# Worked Problems on a Binder for a DUF3293 Domain Protein

## The surface to be covered

The target is a DUF3293 domain-containing protein from Pseudoxanthomonas. The binder covers a face built largely from strands, with nonpolar side chains in the middle, charged ones around them, and a glycine-containing loop along one side. The binder is a 63-residue miniprotein that lays its first and third helices across this face.

Structures and outcomes alike are computed: a prediction model judges every mutant, and no assay has measured any of them. Whether any of these designs really binds is unknown.

Target sequence: MYAPGVTRDDAAMADHRAPADGTGLGEVPEAERARLATAWAAAHYFVTVGRQEWLFRTGMTAPDVERQVMASRYLFITAWNPPPGDAPRHVNDAAQERLHARLHTLGLAFHPALGCNNQGGMVEHGCLVLDATREQADALAREFGQGGTLFWHADAPVRLRMMWPRPPQADGDPYTDWVG

Starting binder sequence: MSRWTDEDIEQLVDALLRFADRQGLPLTREEARRIVEGVARGDEAAEERLYAVFDGYYQSLRQ

The two are predicted to dock like this:
């Protein structure tokens, strides 16, 4: 039997992984992606407005936040700790300043915000960004190497938005979107 | 496991106290610090205490 036309080089090229990401998102293992989603879904988030902190979290509406800062859409994003993670404080602070500059360039208003989770004891400074489109939110997440953001429409529950396809280990949380 | 700085701790203690005050919940700075420091090190009792502080707020949102 004769089987022409397929070479080992063609098969190797057909098996290409996602290109190496300068931000490292493609290098995060699937089990770790699932673990991060669980941690970020369980985290507490605060936005500072008027010298007061207003709580939000995935799976809940955020009426106090929305009363303080009225918008059609809300995005929580940080520039801290892109993969491989655990960056020095000064690196994280510089990345956050680049995020602020990018938001100004886009004409998007934002307020200081904070994500805090008890798995791994992480505190990450970020922004609650007003009226970013879904496409802008995803582009910002990818630009800053962030595997997840919170993104929601006014009057709807807060949703976790993960920048990978759903891994097999994911727990099926109805308020987590895997957008690949 | 935790990499929280003293500054992170103080910032979160201040935030928790402002939240508690707005909600009319009695919480001293010493209690808030014990909660925040415990959460930073993964202390399950501290985590339960933090959730209790927030639980009334989140339940009111469901009503």

On the target, Phe46, Leu55, Leu114, Cys116 and Val123 supply much of the nonpolar surface. Glu53 and Asp64 bring negative charge, Arg89 brings positive charge, and the loop from Asn117 to Met122 forms one border. In the starting model, binder Phe19 and Phe54 pack on target Leu55, binder Leu12 packs on Leu114, and binder Asp8 forms a salt bridge with Arg89. Binder Arg22 hydrogen-bonds to Gln52 and to the backbone of Glu53.

Each mutant below is compared with the incumbent, the best design so far. Only a mutant that beats the incumbent replaces it.

## Glutamine 11 to phenylalanine

Problem. Binder residue 11 lies in helix 1. What happens when its polar side chain becomes an aromatic one?

Solution. The mutant is more likely to bind, by the model, and becomes the incumbent. Gln11 makes only marginal contact with target His125, whereas Phe11 packs on Phe46, Glu53 and Leu114. A likely reason is that a large nonpolar ring suits the greasy surface of Phe46 and Leu114 better than an amide does. Nearby, Asp8 gains a hydrogen bond to His125 and Arg22 a salt bridge with Asp64, while Arg18 loses its salt bridge with Glu53.

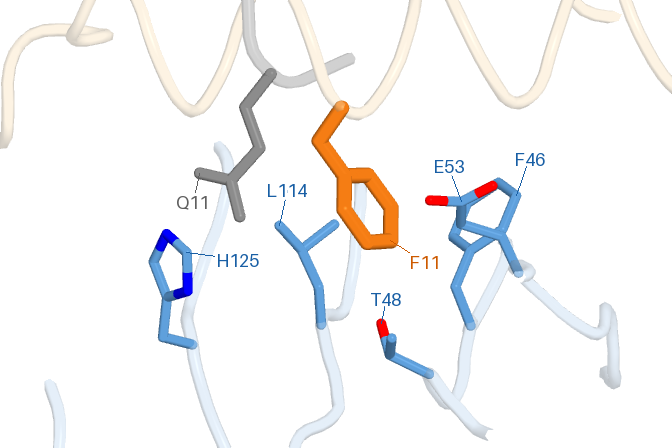
Glutamine 11 to phenylalanine, with the old side chain gray, the new one orange, and target residues Phe46, Thr48, Glu53, Leu114 and His125 blue. These views use one predicted model apiece and draw its polar contacts as dashes; the discussion ignores those that don't recur across predictions.

## Aspartate 8 to asparagine

Problem. This helix 1 change keeps the side chain's size almost constant but removes its negative charge. Does the charge matter?

Solution. The mutant vastly underperforms the incumbent in silico, and Asp8 stays. In the incumbent, Asp8 has a salt bridge with target Arg89, a hydrogen bond to His125 and packing on Val123. The model cannot settle on a placement for the asparagine mutant, so there are no new contacts to compare. The inference is that a neutral amide cannot replace the charge that pairs with Arg89.

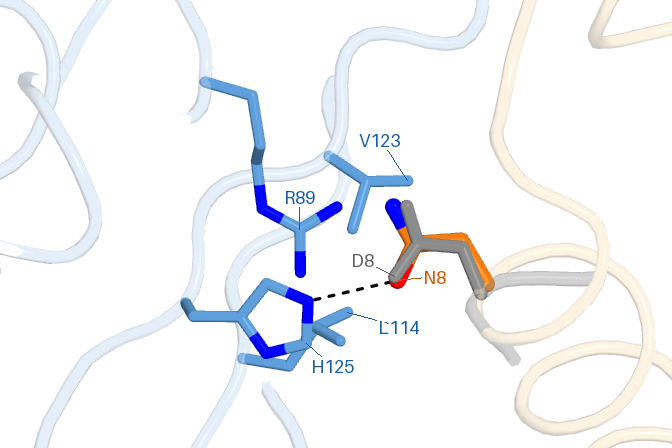
Aspartate 8 to asparagine, shown with target residues Arg89, Leu114, Val123 and His125.

## Aspartate 8 to glutamate, phenylalanine 11 to arginine, tyrosine 51 to phenylalanine

Problem. Three changes arrive together: a longer acid at 8, a positive charge at 11, and the loss of a hydroxyl at 51 in helix 3. How does the combination fare?

Solution. It is predicted to bind far worse, so the incumbent stands. Before the changes, Asp8 meets Arg89, Val123 and His125; Phe11 packs on Phe46, Glu53 and Leu114; and Tyr51 packs on His44 and Asn118 while hydrogen-bonding to the backbone of Asn117. The mutant has no reliable modelled placement. Putting a charged arginine in place of Phe11 on a largely nonpolar patch is a plausible cause, but the trio does not show which change does the harm.

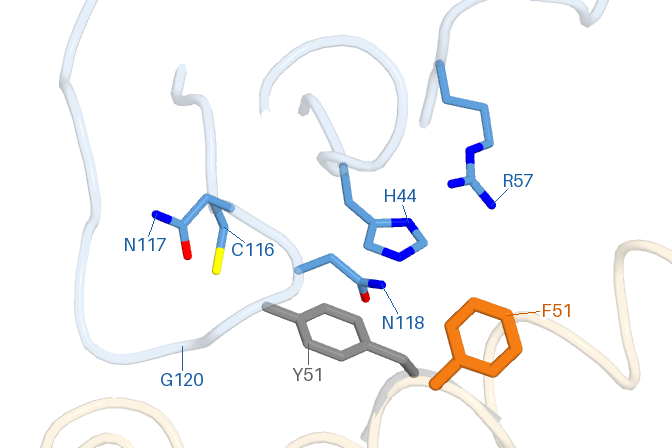
Tyrosine 51 to phenylalanine, with the variant laid onto the earlier design's pose, near target residues His44, Arg57, Cys116, Asn117, Asn118 and Gly120.

## Tyrosine 58 to leucine

Problem. Residue 58 sits in helix 3, near the target's Leu55 and Met60. Can a smaller, purely nonpolar side chain stand in for tyrosine?

Solution. Yes: the mutant outperforms the incumbent in silico and takes its place. Tyr58 packs on Leu55, Phe56, Arg57 and Met60 and hydrogen-bonds to the backbone of Phe56. Leu58 gives up that bond and the Phe56 packing but keeps the other three contacts. Perhaps a nonpolar side chain is enough beside Leu55 and Met60. Elsewhere the changes run both ways: Arg18 regains its salt bridge with Glu53 and Asp55 gains a hydrogen bond to His44, but Arg22 loses its salt bridge with Asp64.

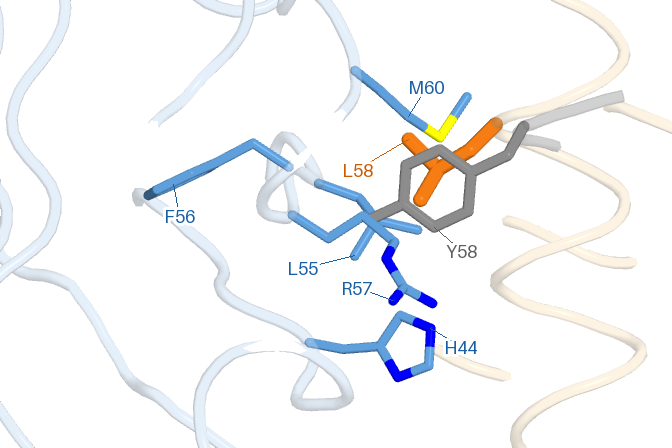
Tyrosine 58 to leucine, shown with target residues His44, Leu55, Phe56, Arg57 and Met60.

## Phenylalanine 11 to tyrosine, alanine 40 to isoleucine, leucine 61 to methionine

Problem. One change adds a hydroxyl to Phe11; the others enlarge residue 40 in helix 2 and swap one nonpolar side chain for another at 61 in helix 3. Do they help together?

Solution. This mutant is less likely to bind, by the model, and is not carried forward. Tyr11 keeps the packing on Phe46, Glu53 and Leu114 and even adds a hydrogen bond to Thr48. Ala40 only grazes Gly120 and Gly121, and Ile40 has no lasting contact. Residue 61 packs on Asp64 either way. The contacts do not explain the decline, and the three changes cannot be separated.

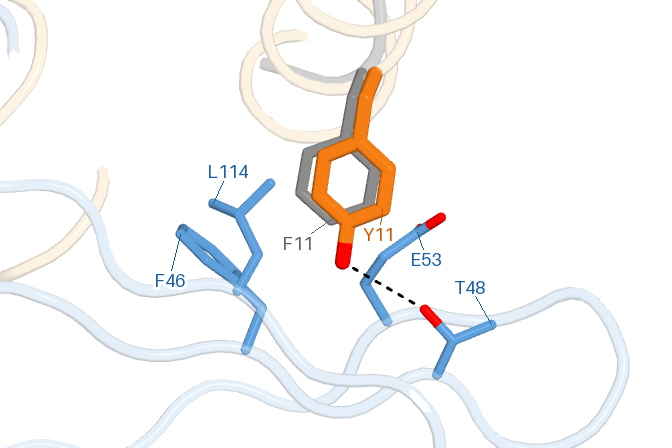
Phenylalanine 11 to tyrosine, shown with target residues Phe46, Thr48, Glu53 and Leu114.

## Arginine 62 to glutamate

Problem. Near the end of helix 3, a positive side chain becomes negative. Does the reversal register?

Solution. Hardly: the mutant and the incumbent come out about level, and Arg62 is retained. Both side chains pack on target Met60, and neither forms a salt bridge. That neutral neighbor may be why the sign of the charge matters little here. Asp55 also gains packing on His44, without a visible benefit in the prediction.

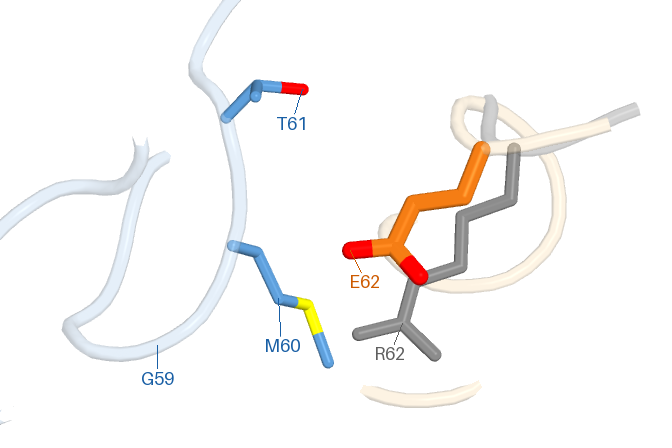
Arginine 62 to glutamate, shown with target residues Gly59, Met60 and Thr61.

## Tryptophan 4 to phenylalanine

Problem. Trp4 lies in the loop before helix 1. Is a smaller aromatic ring an adequate substitute?

Solution. It is predicted to do about as well, so the incumbent keeps Trp4. Tryptophan packs on Cys116, Gly121 and Val123 and hydrogen-bonds to the backbone of Gly121. Phenylalanine loses that bond and Cys116, keeps Gly121 and Val123, and picks up Met122. Retained aromatic packing may offset the missing bond. Around it, Arg3 gains a hydrogen bond to the backbone of Ala87, and Leu12 exchanges Phe46 for Cys116.

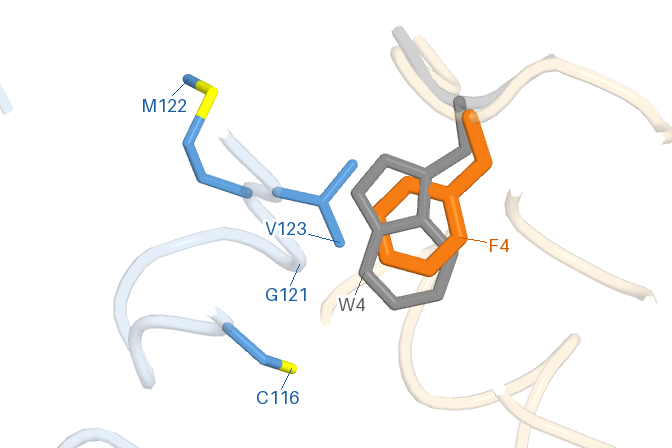
Tryptophan 4 to phenylalanine, shown with target residues Cys116, Gly121, Met122 and Val123.

## Phenylalanine 19 to methionine

Problem. Phe19, in helix 1, faces the nonpolar middle of the target. What follows when a flexible chain replaces its ring?

Solution. By the model, binding becomes more likely, and Met19 enters the incumbent. The local contacts do not explain this: Phe19 packs on Phe46, Trp54 and Leu55, while Met19 is left with Leu55 alone. Asp8 gains packing on Val123 and Ala15 on Glu53, but Leu12 loses Phe46 and Asp14 now sits near the like-charged Glu53. What can be said is that this site tolerates a flexible nonpolar side chain.

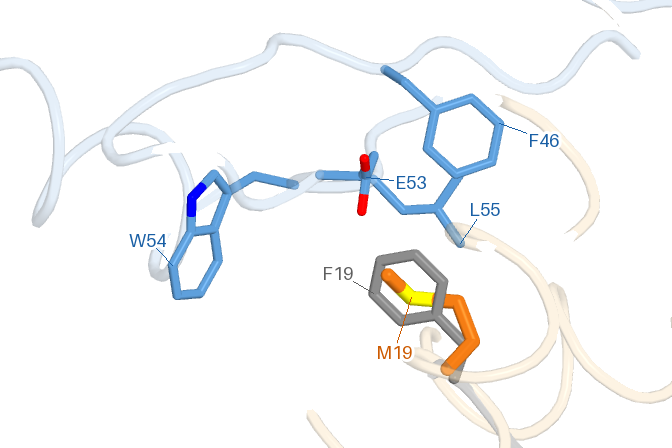
Phenylalanine 19 to methionine, shown with target residues Phe46, Glu53, Trp54 and Leu55.

## Arginine 3 to leucine

Problem. Arg3, in the opening loop, forms a salt bridge with target Asp86. What does losing it cost?

Solution. Very little: the mutant ranks level with the incumbent, which is kept. Leu3 merely brushes Arg89, and Asp8 loses its packing on Val123. The inference is that this salt bridge, at the edge of the interface, contributes little to the predicted binding.

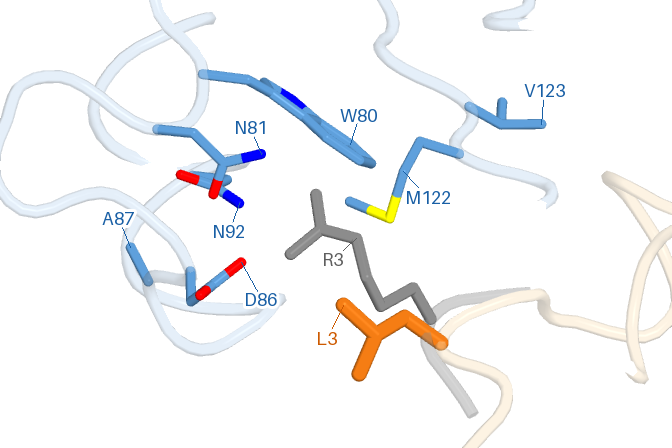
Arginine 3 to leucine, shown with target residues Trp80, Asn81, Asp86, Ala87, Asn92, Met122 and Val123.

## Arginine 3 to alanine

Problem. Now the same side chain is cut back almost entirely. Does the result differ from leucine's?

Solution. No clear difference from the incumbent appears in silico, and Arg3 remains. Ala3 has no lasting contact with the target, the Asp86 salt bridge is gone, and Asp8 again loses Val123. This supports the same inference: the charge pair at position 3 is dispensable in the model.

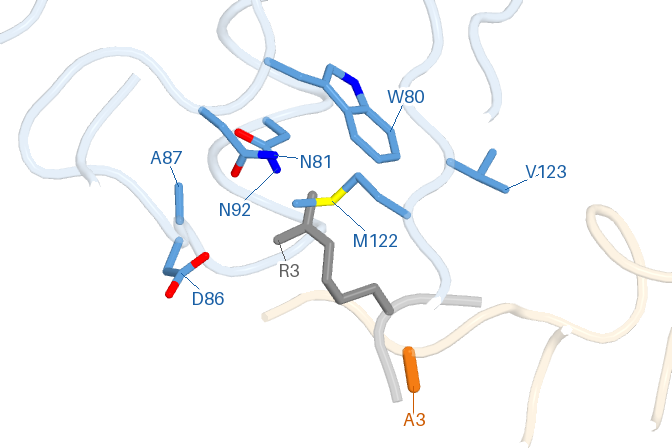
Arginine 3 to alanine, shown with target residues Trp80, Asn81, Asp86, Ala87, Asn92, Met122 and Val123.

## Leucine 12 to histidine

Problem. Leu12 in helix 1 packs on target Cys116. Can a polar ring occupy its place?

Solution. The mutant is predicted to bind far worse, and Leu12 stays. No dependable placement emerges, so histidine's own contacts cannot be read. A probable reason is polarity: histidine is a poor match for a neighborhood that includes Leu114, Cys116 and Val123.

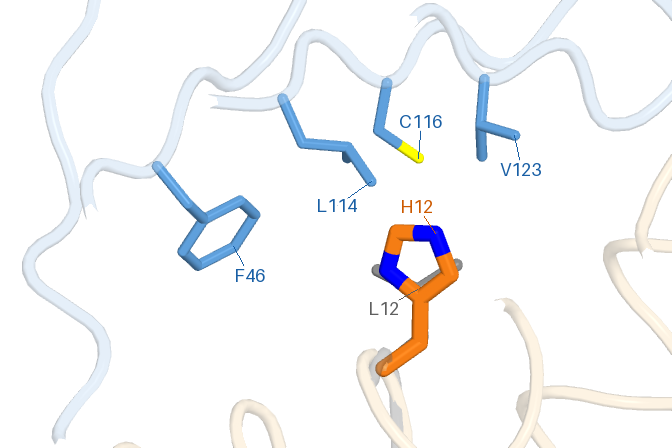
Leucine 12 to histidine, with the variant laid onto the earlier design's pose, near target residues Phe46, Leu114, Cys116 and Val123.

## Alanine 15 to glutamate

Problem. Ala15 is a small helix 1 residue packed on target Phe46 and Glu53. What does a longer, negative side chain do there?

Solution. It makes binding much less likely, by the model, and the incumbent is unchanged. The mutant has no trustworthy placement against the target. Glutamate brings both bulk and a negative charge to a spot beside Glu53, so crowding or repulsion, or both, may be responsible.

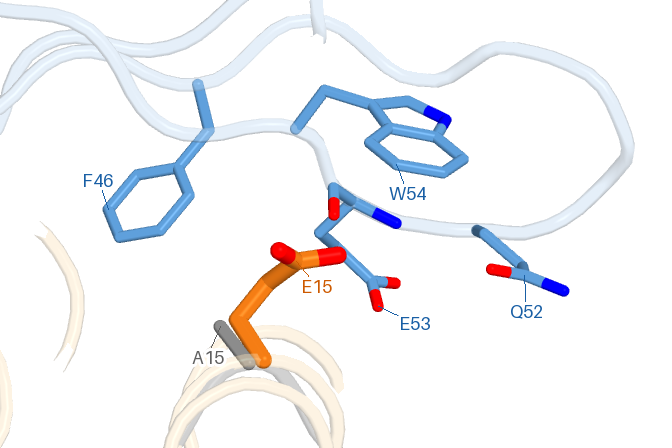
Alanine 15 to glutamate, with the variant laid onto the earlier design's pose, near target residues Phe46, Gln52, Glu53 and Trp54.

## Leucine 12 to phenylalanine, arginine 18 to glutamine, tyrosine 51 to phenylalanine

Problem. Two helix 1 changes, one to an aromatic ring and one to a neutral amide, join the removal of a hydroxyl in helix 3. Where does the sum land?

Solution. The trio outperforms the incumbent in silico, and all three changes are carried forward. Leu12 touches only Cys116; Phe12 packs on Phe46, Leu114, Cys116 and Val123. Arg18 trades its salt bridge with Glu53 for a hydrogen bond from Gln18 to that residue's backbone. Phe51 loses Tyr51's hydrogen bonds to the backbones of Asn117 and Asn118 but adds packing on Cys116. The broader nonpolar contact is a reasonable explanation, though no single change can claim the gain.

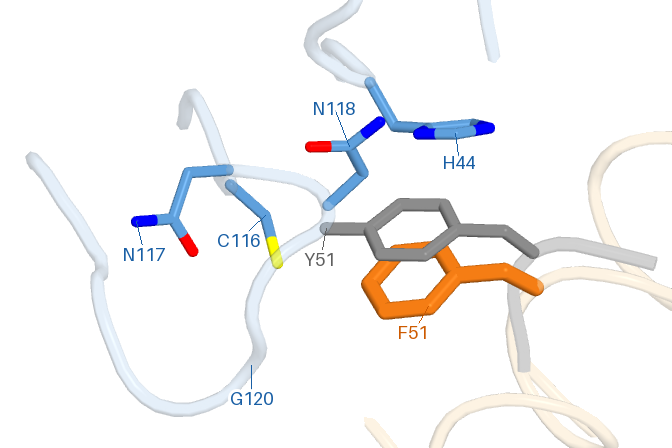
Tyrosine 51 to phenylalanine, shown with target residues His44, Cys116, Asn117, Asn118 and Gly120.

## Arginine 22 to glutamate

Problem. Arg22 in helix 1 hydrogen-bonds to the backbone of target Glu53 and packs on Trp54. Can its charge be reversed?

Solution. The mutant is predicted to bind far worse, so Arg22 remains. Glu22 keeps no lasting contact with the target, and Gln18 loses its packing on Gln52. Repulsion is the likely reason, since a negative side chain now sits close to Glu53.

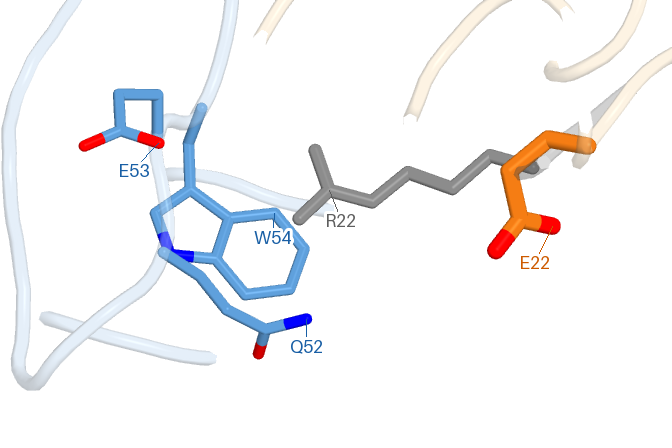
Arginine 22 to glutamate, shown with target residues Gln52, Glu53 and Trp54.

## Glutamine 18 to serine, arginine 22 to serine, leucine 58 to proline

Problem. Two long helix 1 side chains are shortened, and a proline enters helix 3. Can the interface absorb this?

Solution. The mutant underperforms in silico and is set aside. Ser18 scarcely reaches Gln52, while Ser22 and Pro58 hold no lasting target contact; the incumbent's Leu58 packs on Leu55, Phe56, Arg57 and Met60. A new backbone-to-backbone hydrogen bond between Val39 and Gly121 does not rescue the prediction. Short side chains lose reach and proline disfavors helices, but the shares of blame are unknown.

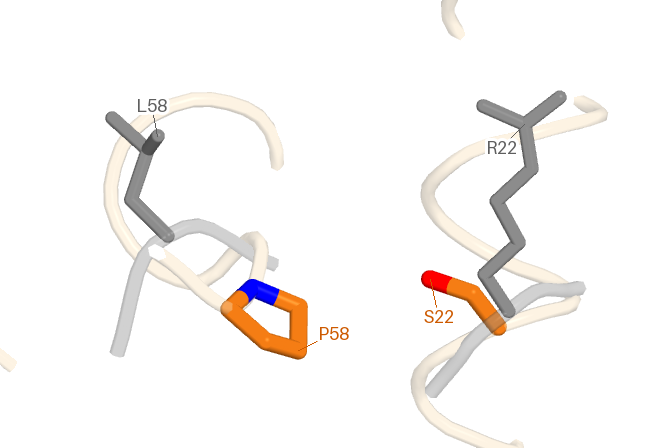
Leucine 58 to proline and arginine 22 to serine, with the old binder laid onto the new pose and no target residue close enough to be drawn.

## Valine 39 to alanine

Problem. Val39, in helix 2, sits beside target Gly120 and Gly121. Does trimming it matter?

Solution. Not noticeably: the mutant is predicted to bind about as well as the incumbent, which keeps Val39. Valine's contact is slight and alanine's is absent, so there is little to lose. Phe51 gains packing on Asn117 while Leu61 loses Pro63.

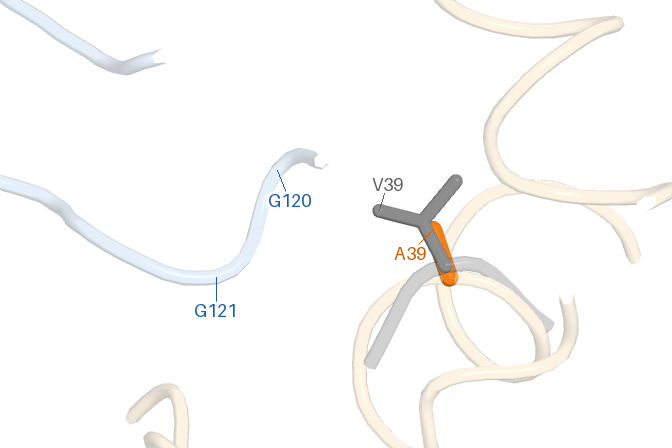
Valine 39 to alanine, shown with target residues Gly120 and Gly121.

## The best design

The overall best is the incumbent that carries Phe11, Phe12, Gln18, Met19, Phe51 and Leu58. It is far more likely to bind than the starting design, by the model, and its modelled interface is confident.

Final binder sequence: MSRWTDEDIEFFVDALLQMADRQGLPLTREEARRIVEGVARGDEAAEERLFAVFDGYLQSLRQ

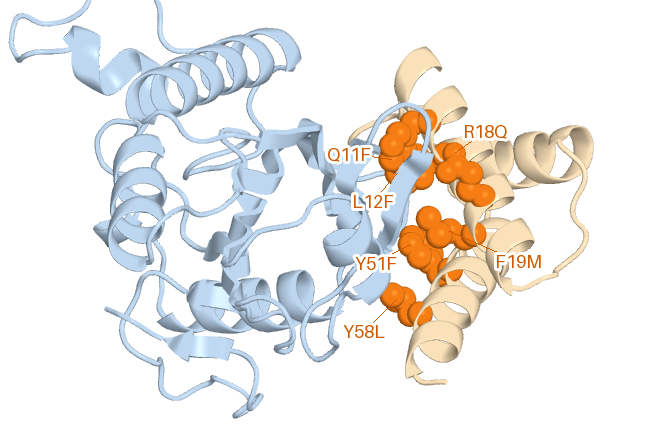
The whole final complex, with the target pale blue, the binder pale orange, and the side chains that differ from the start shown as orange spheres.

## What this target wants from a binder

The predictions favor a nonpolar stripe along helix 1 facing Phe46, Leu114, Cys116 and Val123. Position 11 favors phenylalanine over glutamine. Position 12 needs a nonpolar side chain rather than histidine; phenylalanine appears in a successful trio, so its own share is uncertain. Position 19 accepts methionine in preference to phenylalanine, for reasons the contacts leave open. Position 15 should stay small and uncharged beside Glu53.

Polar anchors frame that stripe. Aspartate is favored at 8, near Arg89 and His125, and asparagine fails there; glutamate is untested on its own. Arginine is favored at 22, where glutamate is strongly disfavored. Glutamine at 18 works within the best design, but its separate effect is unknown.

On helix 3, leucine at 58 is favored over tyrosine beside Leu55 and Met60, while proline appears only in a losing combination. Phenylalanine at 51 has both a poor and a good result, each alongside other changes, so its value remains open.

Positions 3, 39 and 62 tolerate the changes tried, and phenylalanine can replace Trp4 with little predicted effect. Above all, the predictions advise against negative charge near Glu53 and polar side chains against the nonpolar center.